Target, dynein light chain from Sesamum: MSDYASITSAAQSRGKQVDVKLVEMKRDMMDDAINIAVDALSMFSVHQDVAEYMKKMFDKKHGAPWHCIVGHYFGSYVSHEKDSFIYFHVDNTAVLLYKSGVIVRG

Starting nanobody, numbered sequentially along the chain: QVQLVESGGGLVRTGGSLRLSCAASGSVSGASPMKWYRQAPGLQREWIATILEKPRPYYASSVEGRFTGSRENEETVYLYLNNLEPEDTAVYYCEVVLKDDYDFYWGQGTQVTVSS

Predicted complex (target, then binder):
Amino acid sequence: MSDYASITSAAQSRGKQVDVKLVEMKRDMMDDAINIAVDALSMFSVHQDVAEYMKKMFDKKHGAPWHCIVGHYFGSYVSHEKDSFIYFHVDNTAVLLYKSGVIVRG
Amino acid sequence: QVQLVESGGGLVRTGGSLRLSCAASGSVSGASPMKWYRQAPGLQREWIATILEKPRPYYASSVEGRFTGSRENEETVYLYLNNLEPEDTAVYYCEVVLKDDYDFYWGQGTQVTVSS
Repeated sequence: MSDYASITSAAQSRGKQVDVKLVEMKRDMMDDAINIAVDALSMFSVHQDVAEYMKKMFDKKHGAPWHCIVGHYFGSYVSHEKDSFIYFHVDNTAVLLYKSGVIVRG
Repeated sequence: QVQLVESGGGLVRTGGSLRLSCAASGSVSGASPMKWYRQAPGLQREWIATILEKPRPYYASSVEGRFTGSRENEETVYLYLNNLEPEDTAVYYCEVVLKDDYDFYWGQGTQVTVSS
């Protein structure tokens, strides 16, 4: 079995089991993603509200455009920018967060 | 516009205690997360506590049982640091997030130094 699970994420999320499944992201940004996800799951019961919070916070903190999908299971395959991708679980909730695309001014 | 001011840091011996405060100017609802972070020299910023009106505060495992957060009102939170150890030496910052527009604010921090 791979020793992929993030050693710092589980320690930082007391009372929630955090399991990082795949990451291409620097550690400070990964810690932000997990921390903000725990906040969002504490504040909102609807997964779409969690995803909106995650995406908008990351746009503000780390530069747009970010995308976030939250659910219990889903398949995904996405293109993303360098060092801008994480897929993780908080308990039974899967969170996909990545940066991809160009903001087109209209 | 929100400005945050952290205070209460200082020099303390191992095993000692401090109370940090974070005061926000401007409108901050009790539902906005107010968070504590710390940054030791040469290390990345570390989240340590999140304080909401509800649910109760939650903490990083590195400080759980030793640190306690509380909220006095919508503008002011405290972090009680107990049983301090040299590895707790850091600049401590608070952060607030405004849920309606997702702006975030943090201050310049307060230094905590724990001597042997």

All structures and binding effects here were computed, so experiments might tell a different story.

## Design 1: Phe104Met

Phe104Met was evaluated, and the verdict was a predicted loss. In CDR3, Phe104 had rested against target Lys60 and Lys61, whereas the methionine variant could not be placed reliably. A flat ring may cover the hydrocarbon stems of these lysines better than a flexible chain does.

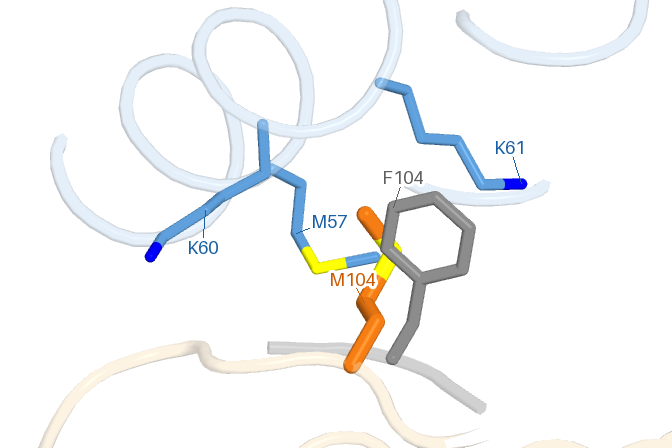
Phe104Met beside target Met57, Lys60 and Lys61, with the old side chain gray, the new one orange and target residues blue. Dashes in these pictures mark polar contacts in a single prediction; a bond that most other predictions lack is treated as absent in the text.

## Design 2: Tyr58Arg and Lys99Val

The binder was changed by Tyr58Arg and Lys99Val, and predicted binding was enhanced. In CDR2, Tyr58 had leaned on target Val38. Arginine kept that contact and added a salt bridge to target Asp39 and hydrogen bonds to the side chain and backbone of Asn35. CDR3 position 99 only grazed target Met43 before and after. Elsewhere, binder Tyr102 gained a hydrogen bond to target Glu52, and binder Arg56 approached the like-charged target Arg14.

The polar network around Arg58 seemed the likeliest cause, though neither mutation was tested alone. This design became the parent.

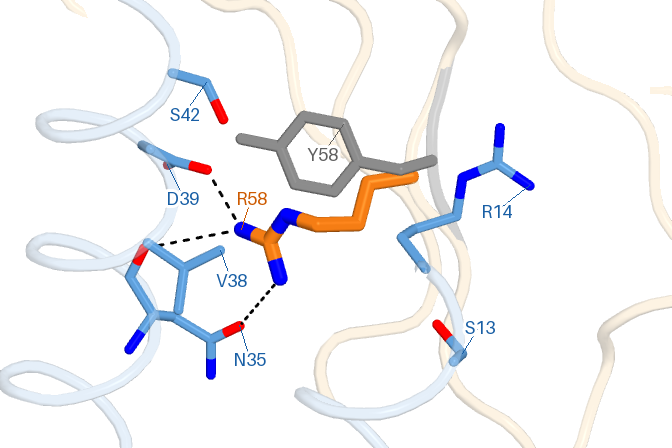
Tyr58Arg with target Asn35, Val38, Asp39 and nearby residues.

## Design 3: Ala31Pro and Asp103Val

For Ala31Pro with Asp103Val, the prediction was impaired binding. Asp103 in CDR3 had formed a salt bridge with target Lys60, which valine merely brushed, and CDR1 position 31 lost its faint contact with target Met43. Binder Leu52 and Tyr102 also came away from target Met43 and Met57, respectively, although binder Val99 gained packing. Losing the charge pair plausibly hurt, but the proline may have contributed.

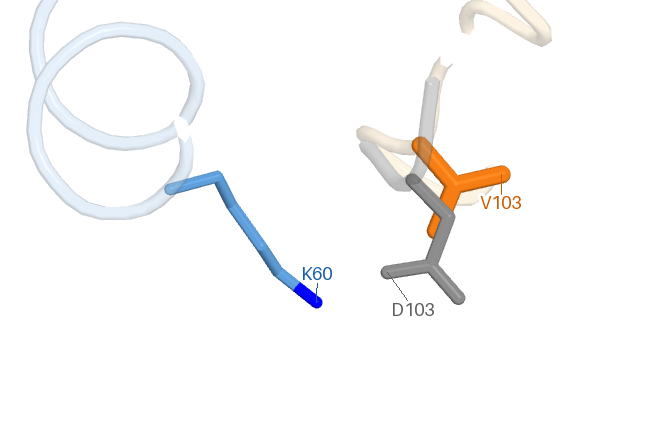
Asp103Val beside target Lys60.

## Design 4: Ala31Leu and Leu52Asn

With Ala31Leu and Leu52Asn in place, the target was predicted to be engaged less well than by the parent. Leu31 remained as peripheral as alanine. In CDR2, Leu52 had lain against target Met43, but asparagine found no lasting partner, and binder Arg58 lost its bond to the backbone of target Asn35. A polar amide was probably a poor match for methionine.

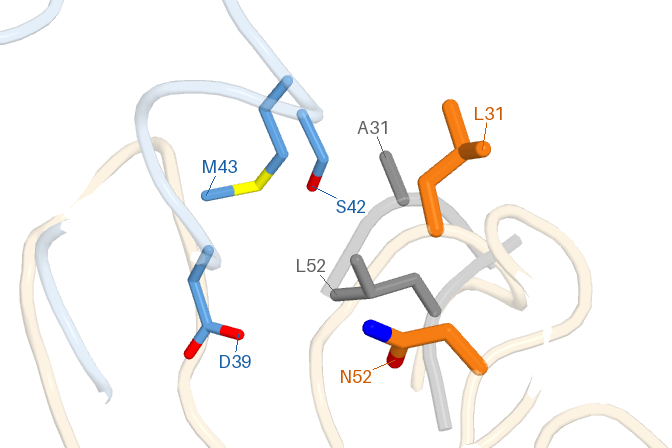
Leu52Asn and Ala31Leu with target Asp39, Ser42 and Met43.

## Design 5: Leu52Arg

The modelled interaction between the target and the Leu52Arg variant suffered badly. Where leucine had contacted target Met43, arginine left no dependable binding arrangement. Although the acidic target Asp39 lay nearby, the site apparently could not accommodate a long, charged side chain in place of a hydrophobic one.

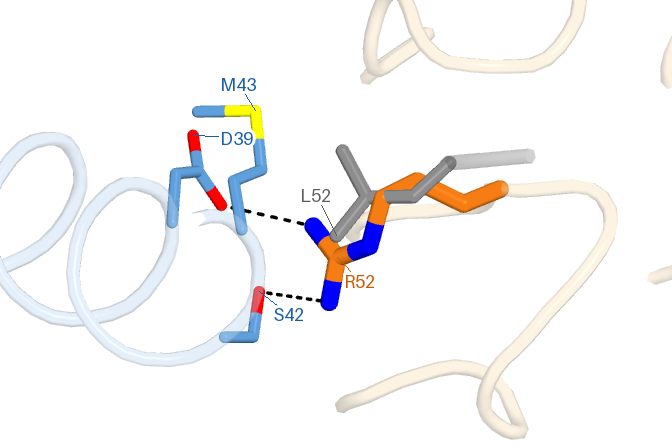
Leu52Arg with target Asp39, Ser42 and Met43.

## Design 6: Arg58Tyr and Tyr102Ser

The binder with Arg58Tyr and Tyr102Ser was expected to bind far less avidly than the parent. Arg58 had bonded to target Asn35 and Asp39, while Tyr102 in CDR3 had bonded to target Glu52 and spread across Tyr53, Lys56, Met57 and Lys60. No trustworthy complex emerged, perhaps because two separate anchors were weakened at once.

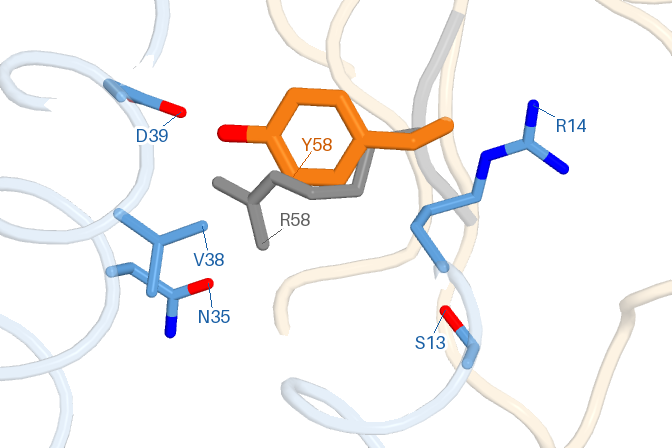
Arg58Tyr laid onto the parent's pose, near target Asn35, Val38 and Asp39.

## Design 7: Val97Phe

The computed verdict on Val97Phe was a loss. Val97 in CDR3 had touched target Met57, and the ring reached Tyr53, Lys56 and Lys60 as well. However, the binder shifted. Its Val99 gained contacts, but its Lys35 lost a salt bridge to target Asp39, and its Trp47 and Arg58 each lost a contact with target Asn35. The extra bulk seemed to buy local packing at the expense of the rest of the interface.

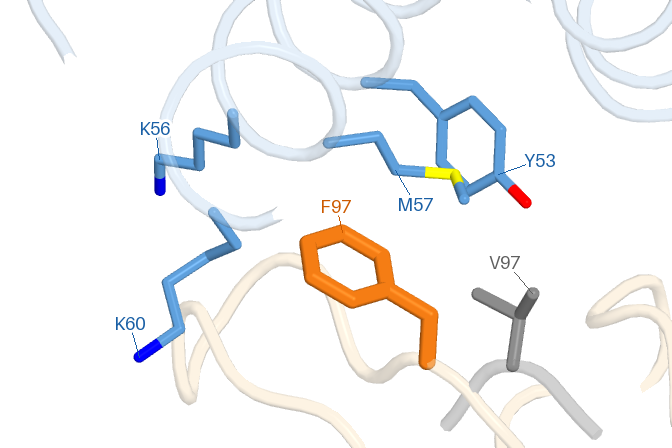
Val97Phe with target Tyr53, Lys56, Met57 and Lys60.

## Design 8: Leu52Ile and Arg58Tyr

Leu52Ile and Arg58Tyr were introduced, and a predicted impairment followed. Isoleucine preserved the contact with target Met43. Tyr58 lay against target Arg14 and Val38, but offered Asp39 only a hydrogen bond and no longer bonded to Asn35. The salt bridge from binder Glu64 to target Arg14 also disappeared. The contacts suggested that a neutral hydroxyl could not replace arginine's charge, although an effect of isoleucine was not excluded.

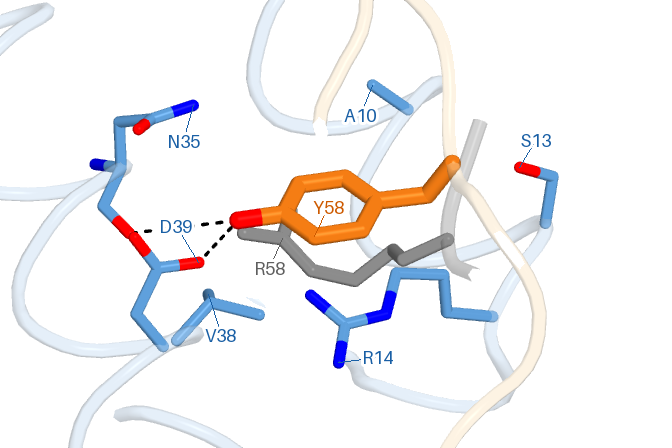
Arg58Tyr with target Arg14, Asn35, Val38 and Asp39.

## Design 9: Pro55Leu and Phe104Pro

Modelling of Pro55Leu with Phe104Pro returned severely impaired binding. Pro55 in CDR2 had only skimmed target Ser42, whereas Phe104 had covered target Lys60 and Lys61. The variant's placement was too uncertain to assign contacts. Removal of the ring fitted the result of design 1, but exchanging prolines could also have distorted either loop.

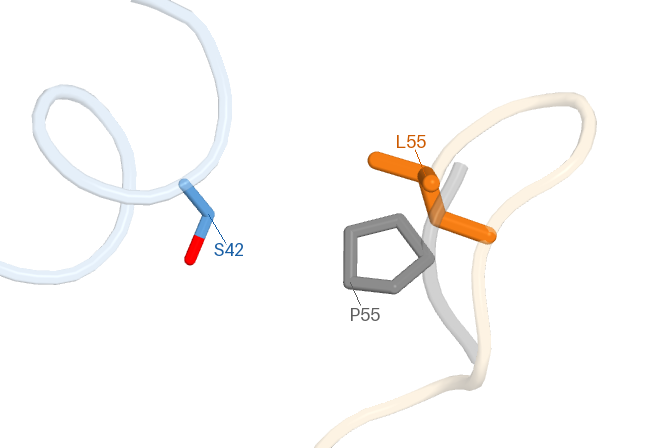
Pro55Leu laid onto the parent's pose, beside target Ser42.

## Design 10: Ala31Tyr and Tyr102Ser

With Ala31Tyr and Tyr102Ser in place, modelled engagement was worse than the parent's. Tyr31 made no persistent contact. Ser102 still touched target Lys56 and Met57 and formed a backbone hydrogen bond to Lys60, but lost Glu52 and Tyr53. Binder Val99 gained packing, while binder Leu52 left target Met43. Serine was probably too small to fill the ring's place, though its effect was not isolated.

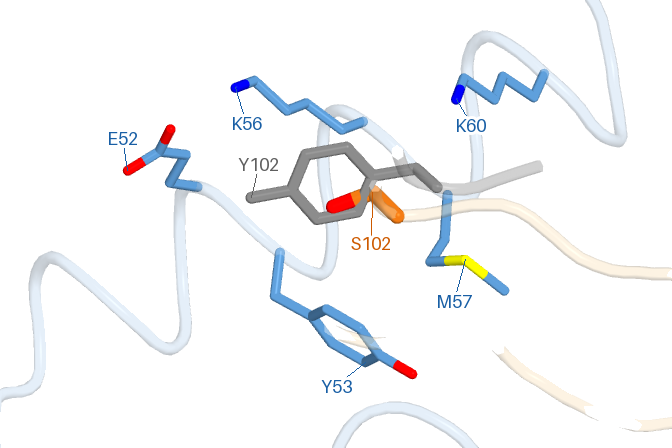
Tyr102Ser with target Glu52, Tyr53, Lys56, Met57 and Lys60.

## Design 11: Val97Tyr

The predicted interaction of the Val97Tyr variant with the target suffered greatly. Valine had sat against target Met57, and tyrosine yielded no credible complex. Together with Val97Phe, this suggested too little room for an aromatic ring, with burial of a hydroxyl possibly adding to the cost.

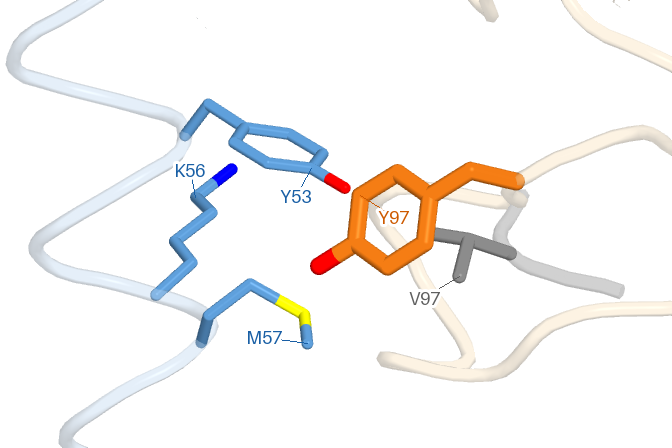
Val97Tyr with target Tyr53, Lys56 and Met57.

## Design 12: Asp101Ser

The binder with Asp101Ser was expected to bind more avidly than the parent. Both residues at this CDR3 position scarcely reached target Lys60, so direct contacts did not explain the gain. Binder Arg56 no longer sat close to target Arg14, which may have eased repulsion. The mutation was carried forward.

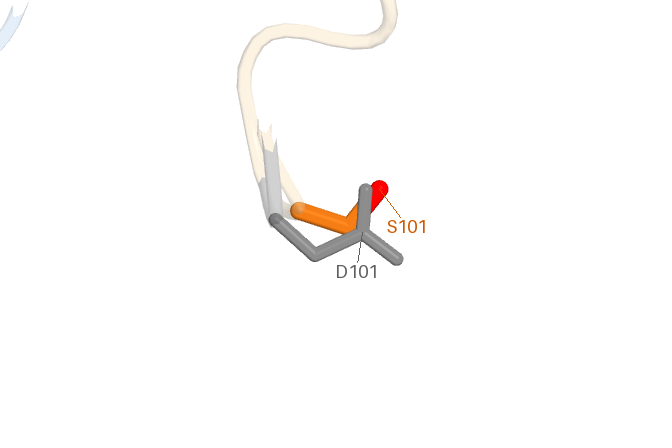
Asp101Ser, with no target residue close enough to be drawn.

## Design 13: Leu52Phe and Asp100Ser

Leu52Phe and Asp100Ser were assessed together, and the verdict was a predicted gain. Leucine had contacted only target Met43, while phenylalanine extended along the helix to Asp39 and Ser42. CDR3 position 100 had no stable contact in either form, and binder Arg58 gave up its bond to the backbone of target Asn35. Broader packing was the visible explanation, although removing a negative charge might also have helped. Both mutations entered the parent.

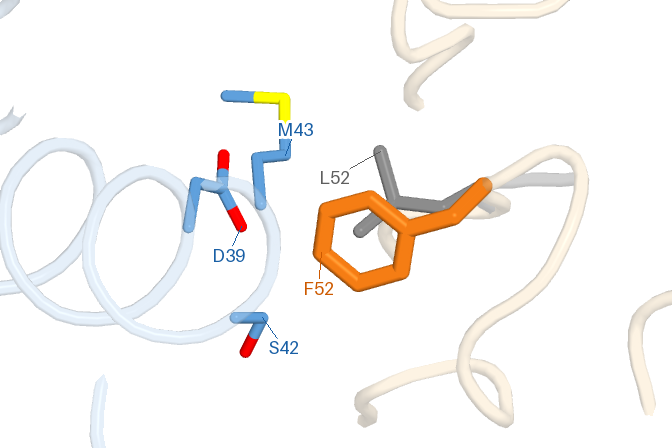
Leu52Phe with target Asp39, Ser42 and Met43.

## Design 14: Ala31Trp and Phe52Arg

The binder was changed by Ala31Trp and Phe52Arg, and computed binding fell sharply. Ala31 had been marginal, but Phe52 had covered target Asp39, Ser42 and Met43. The variant had no convincing placement. This echoed design 5 and implicated arginine, leaving tryptophan's share unknown.

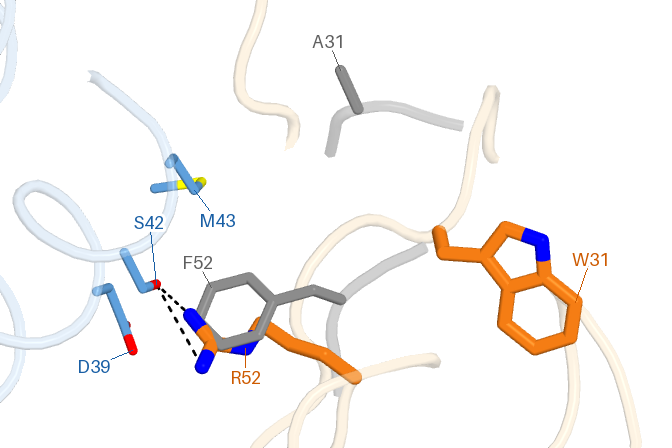
Phe52Arg and Ala31Trp with target Asp39, Ser42 and Met43.

## Design 15: Thr50Ser and Tyr102Phe

For Thr50Ser with Tyr102Phe, the prediction was essentially unaltered binding. In CDR2, Ser50 kept threonine's hydrogen bond to target Asp39 but not its packing. Phe102 kept the ring contacts and lost the hydrogen bond to target Glu52. Binder Trp47 and Arg58 also lost contact with target Ala11. The hydroxyl at 50 and the ring at 102 appeared to suffice, and the parent was retained.

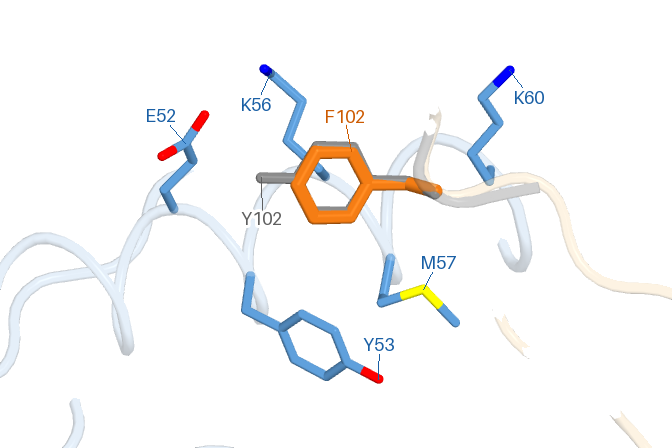
Tyr102Phe with target Glu52, Tyr53, Lys56, Met57 and Lys60.

## Design 16: Arg56Glu

With Arg56Glu in place, the target was predicted to be engaged about as well as by the parent. Neither residue at this CDR2 position held a target contact. The earlier approach to target Arg14 had already gone, so reversing the charge presumably had little repulsion to relieve. The mutation was not kept.

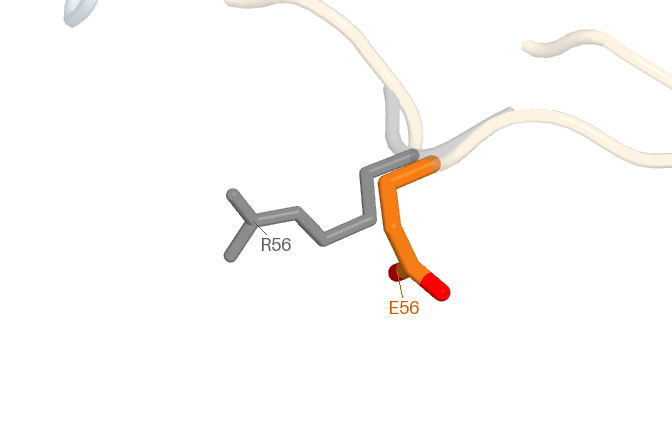
Arg56Glu, with no target residue near enough to be shown.

## Design 17: Pro33Val and Tyr102His

The modelled interaction with the variant carrying Pro33Val and Tyr102His benefited. In CDR1, Val33 rested on target Met43 as proline had. His102 gave up target Glu52, kept Tyr53, Lys56 and Met57, and added Lys60, while binder Val97 lost a contact with target Tyr53. These modest exchanges did not clearly explain the gain or assign it to either mutation. Both were kept.

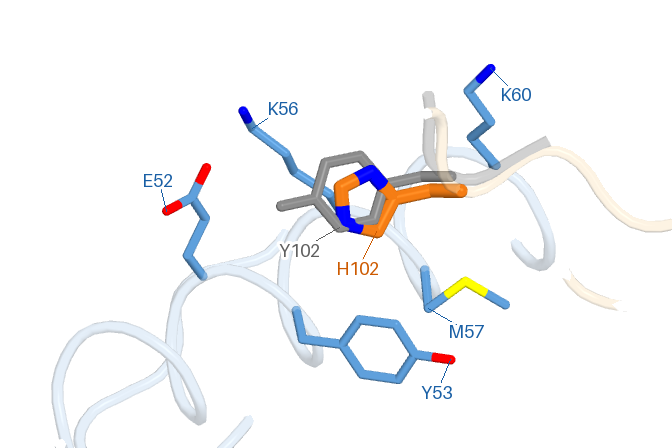
Tyr102His with target Glu52, Tyr53, Lys56, Met57 and Lys60.

## The resulting binder and the target's preferences

Design 17 was the best overall, with predicted binding far better than the starting nanobody's. It carried Pro33Val, Leu52Phe, Tyr58Arg, Lys99Val, Asp100Ser, Asp101Ser and Tyr102His, and its interface was modelled with confidence.

Final sequence: QVQLVESGGGLVRTGGSLRLSCAASGSVSGASVMKWYRQAPGLQREWIATIFEKPRPRYASSVEGRFTGSRENEETVYLYLNNLEPEDTAVYYCEVVLVSSHDFYWGQGTQVTVSS

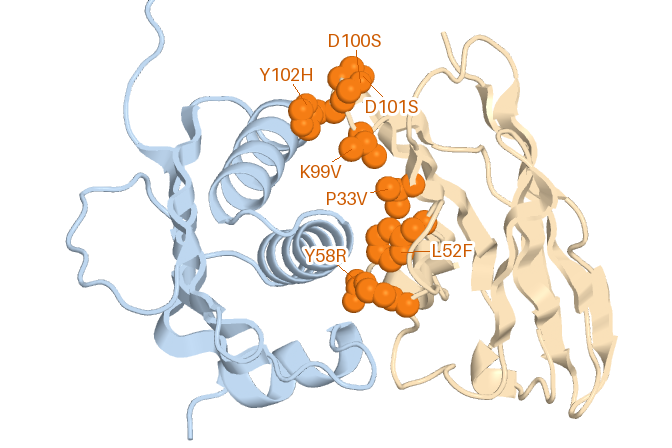
The final complex, with the target pale blue, the binder pale orange and side chains that differ from the start as orange spheres.

The predictions favored a binder spanning two helical stretches of the target. Along target Asn35 to Met43, they favored positive charges and hydrogen-bond donors around Asp39, supplied by binder Arg58, Lys35 and a hydroxyl at position 50. Target Met43 suited hydrophobic partners, with binder Phe52 and Val33 in the best combination. Framework residues extended this patch, Trp47 against target Ala11 and Asn35, and Glu64 paired with target Arg14.

Along target Tyr53 to Lys61, the predictions favored a compact valine at binder position 97, a ring at 102 and phenylalanine at 104. Binder Glu95 and Asp103 supplied acidic partners for target Lys61 and Lys60, respectively, whereas serine was preferred to aspartate at binder position 101, the only gain traced to a single mutation.

The clearest changes to avoid in the binder, as modelled, were arginine at 52, aromatic bulk at 97 and removal of the ring at 104. Asn52, Tyr58, Ser102 and Val103 were also disfavored, though only in paired mutations, and no larger residue tried at 31 established a firm contact.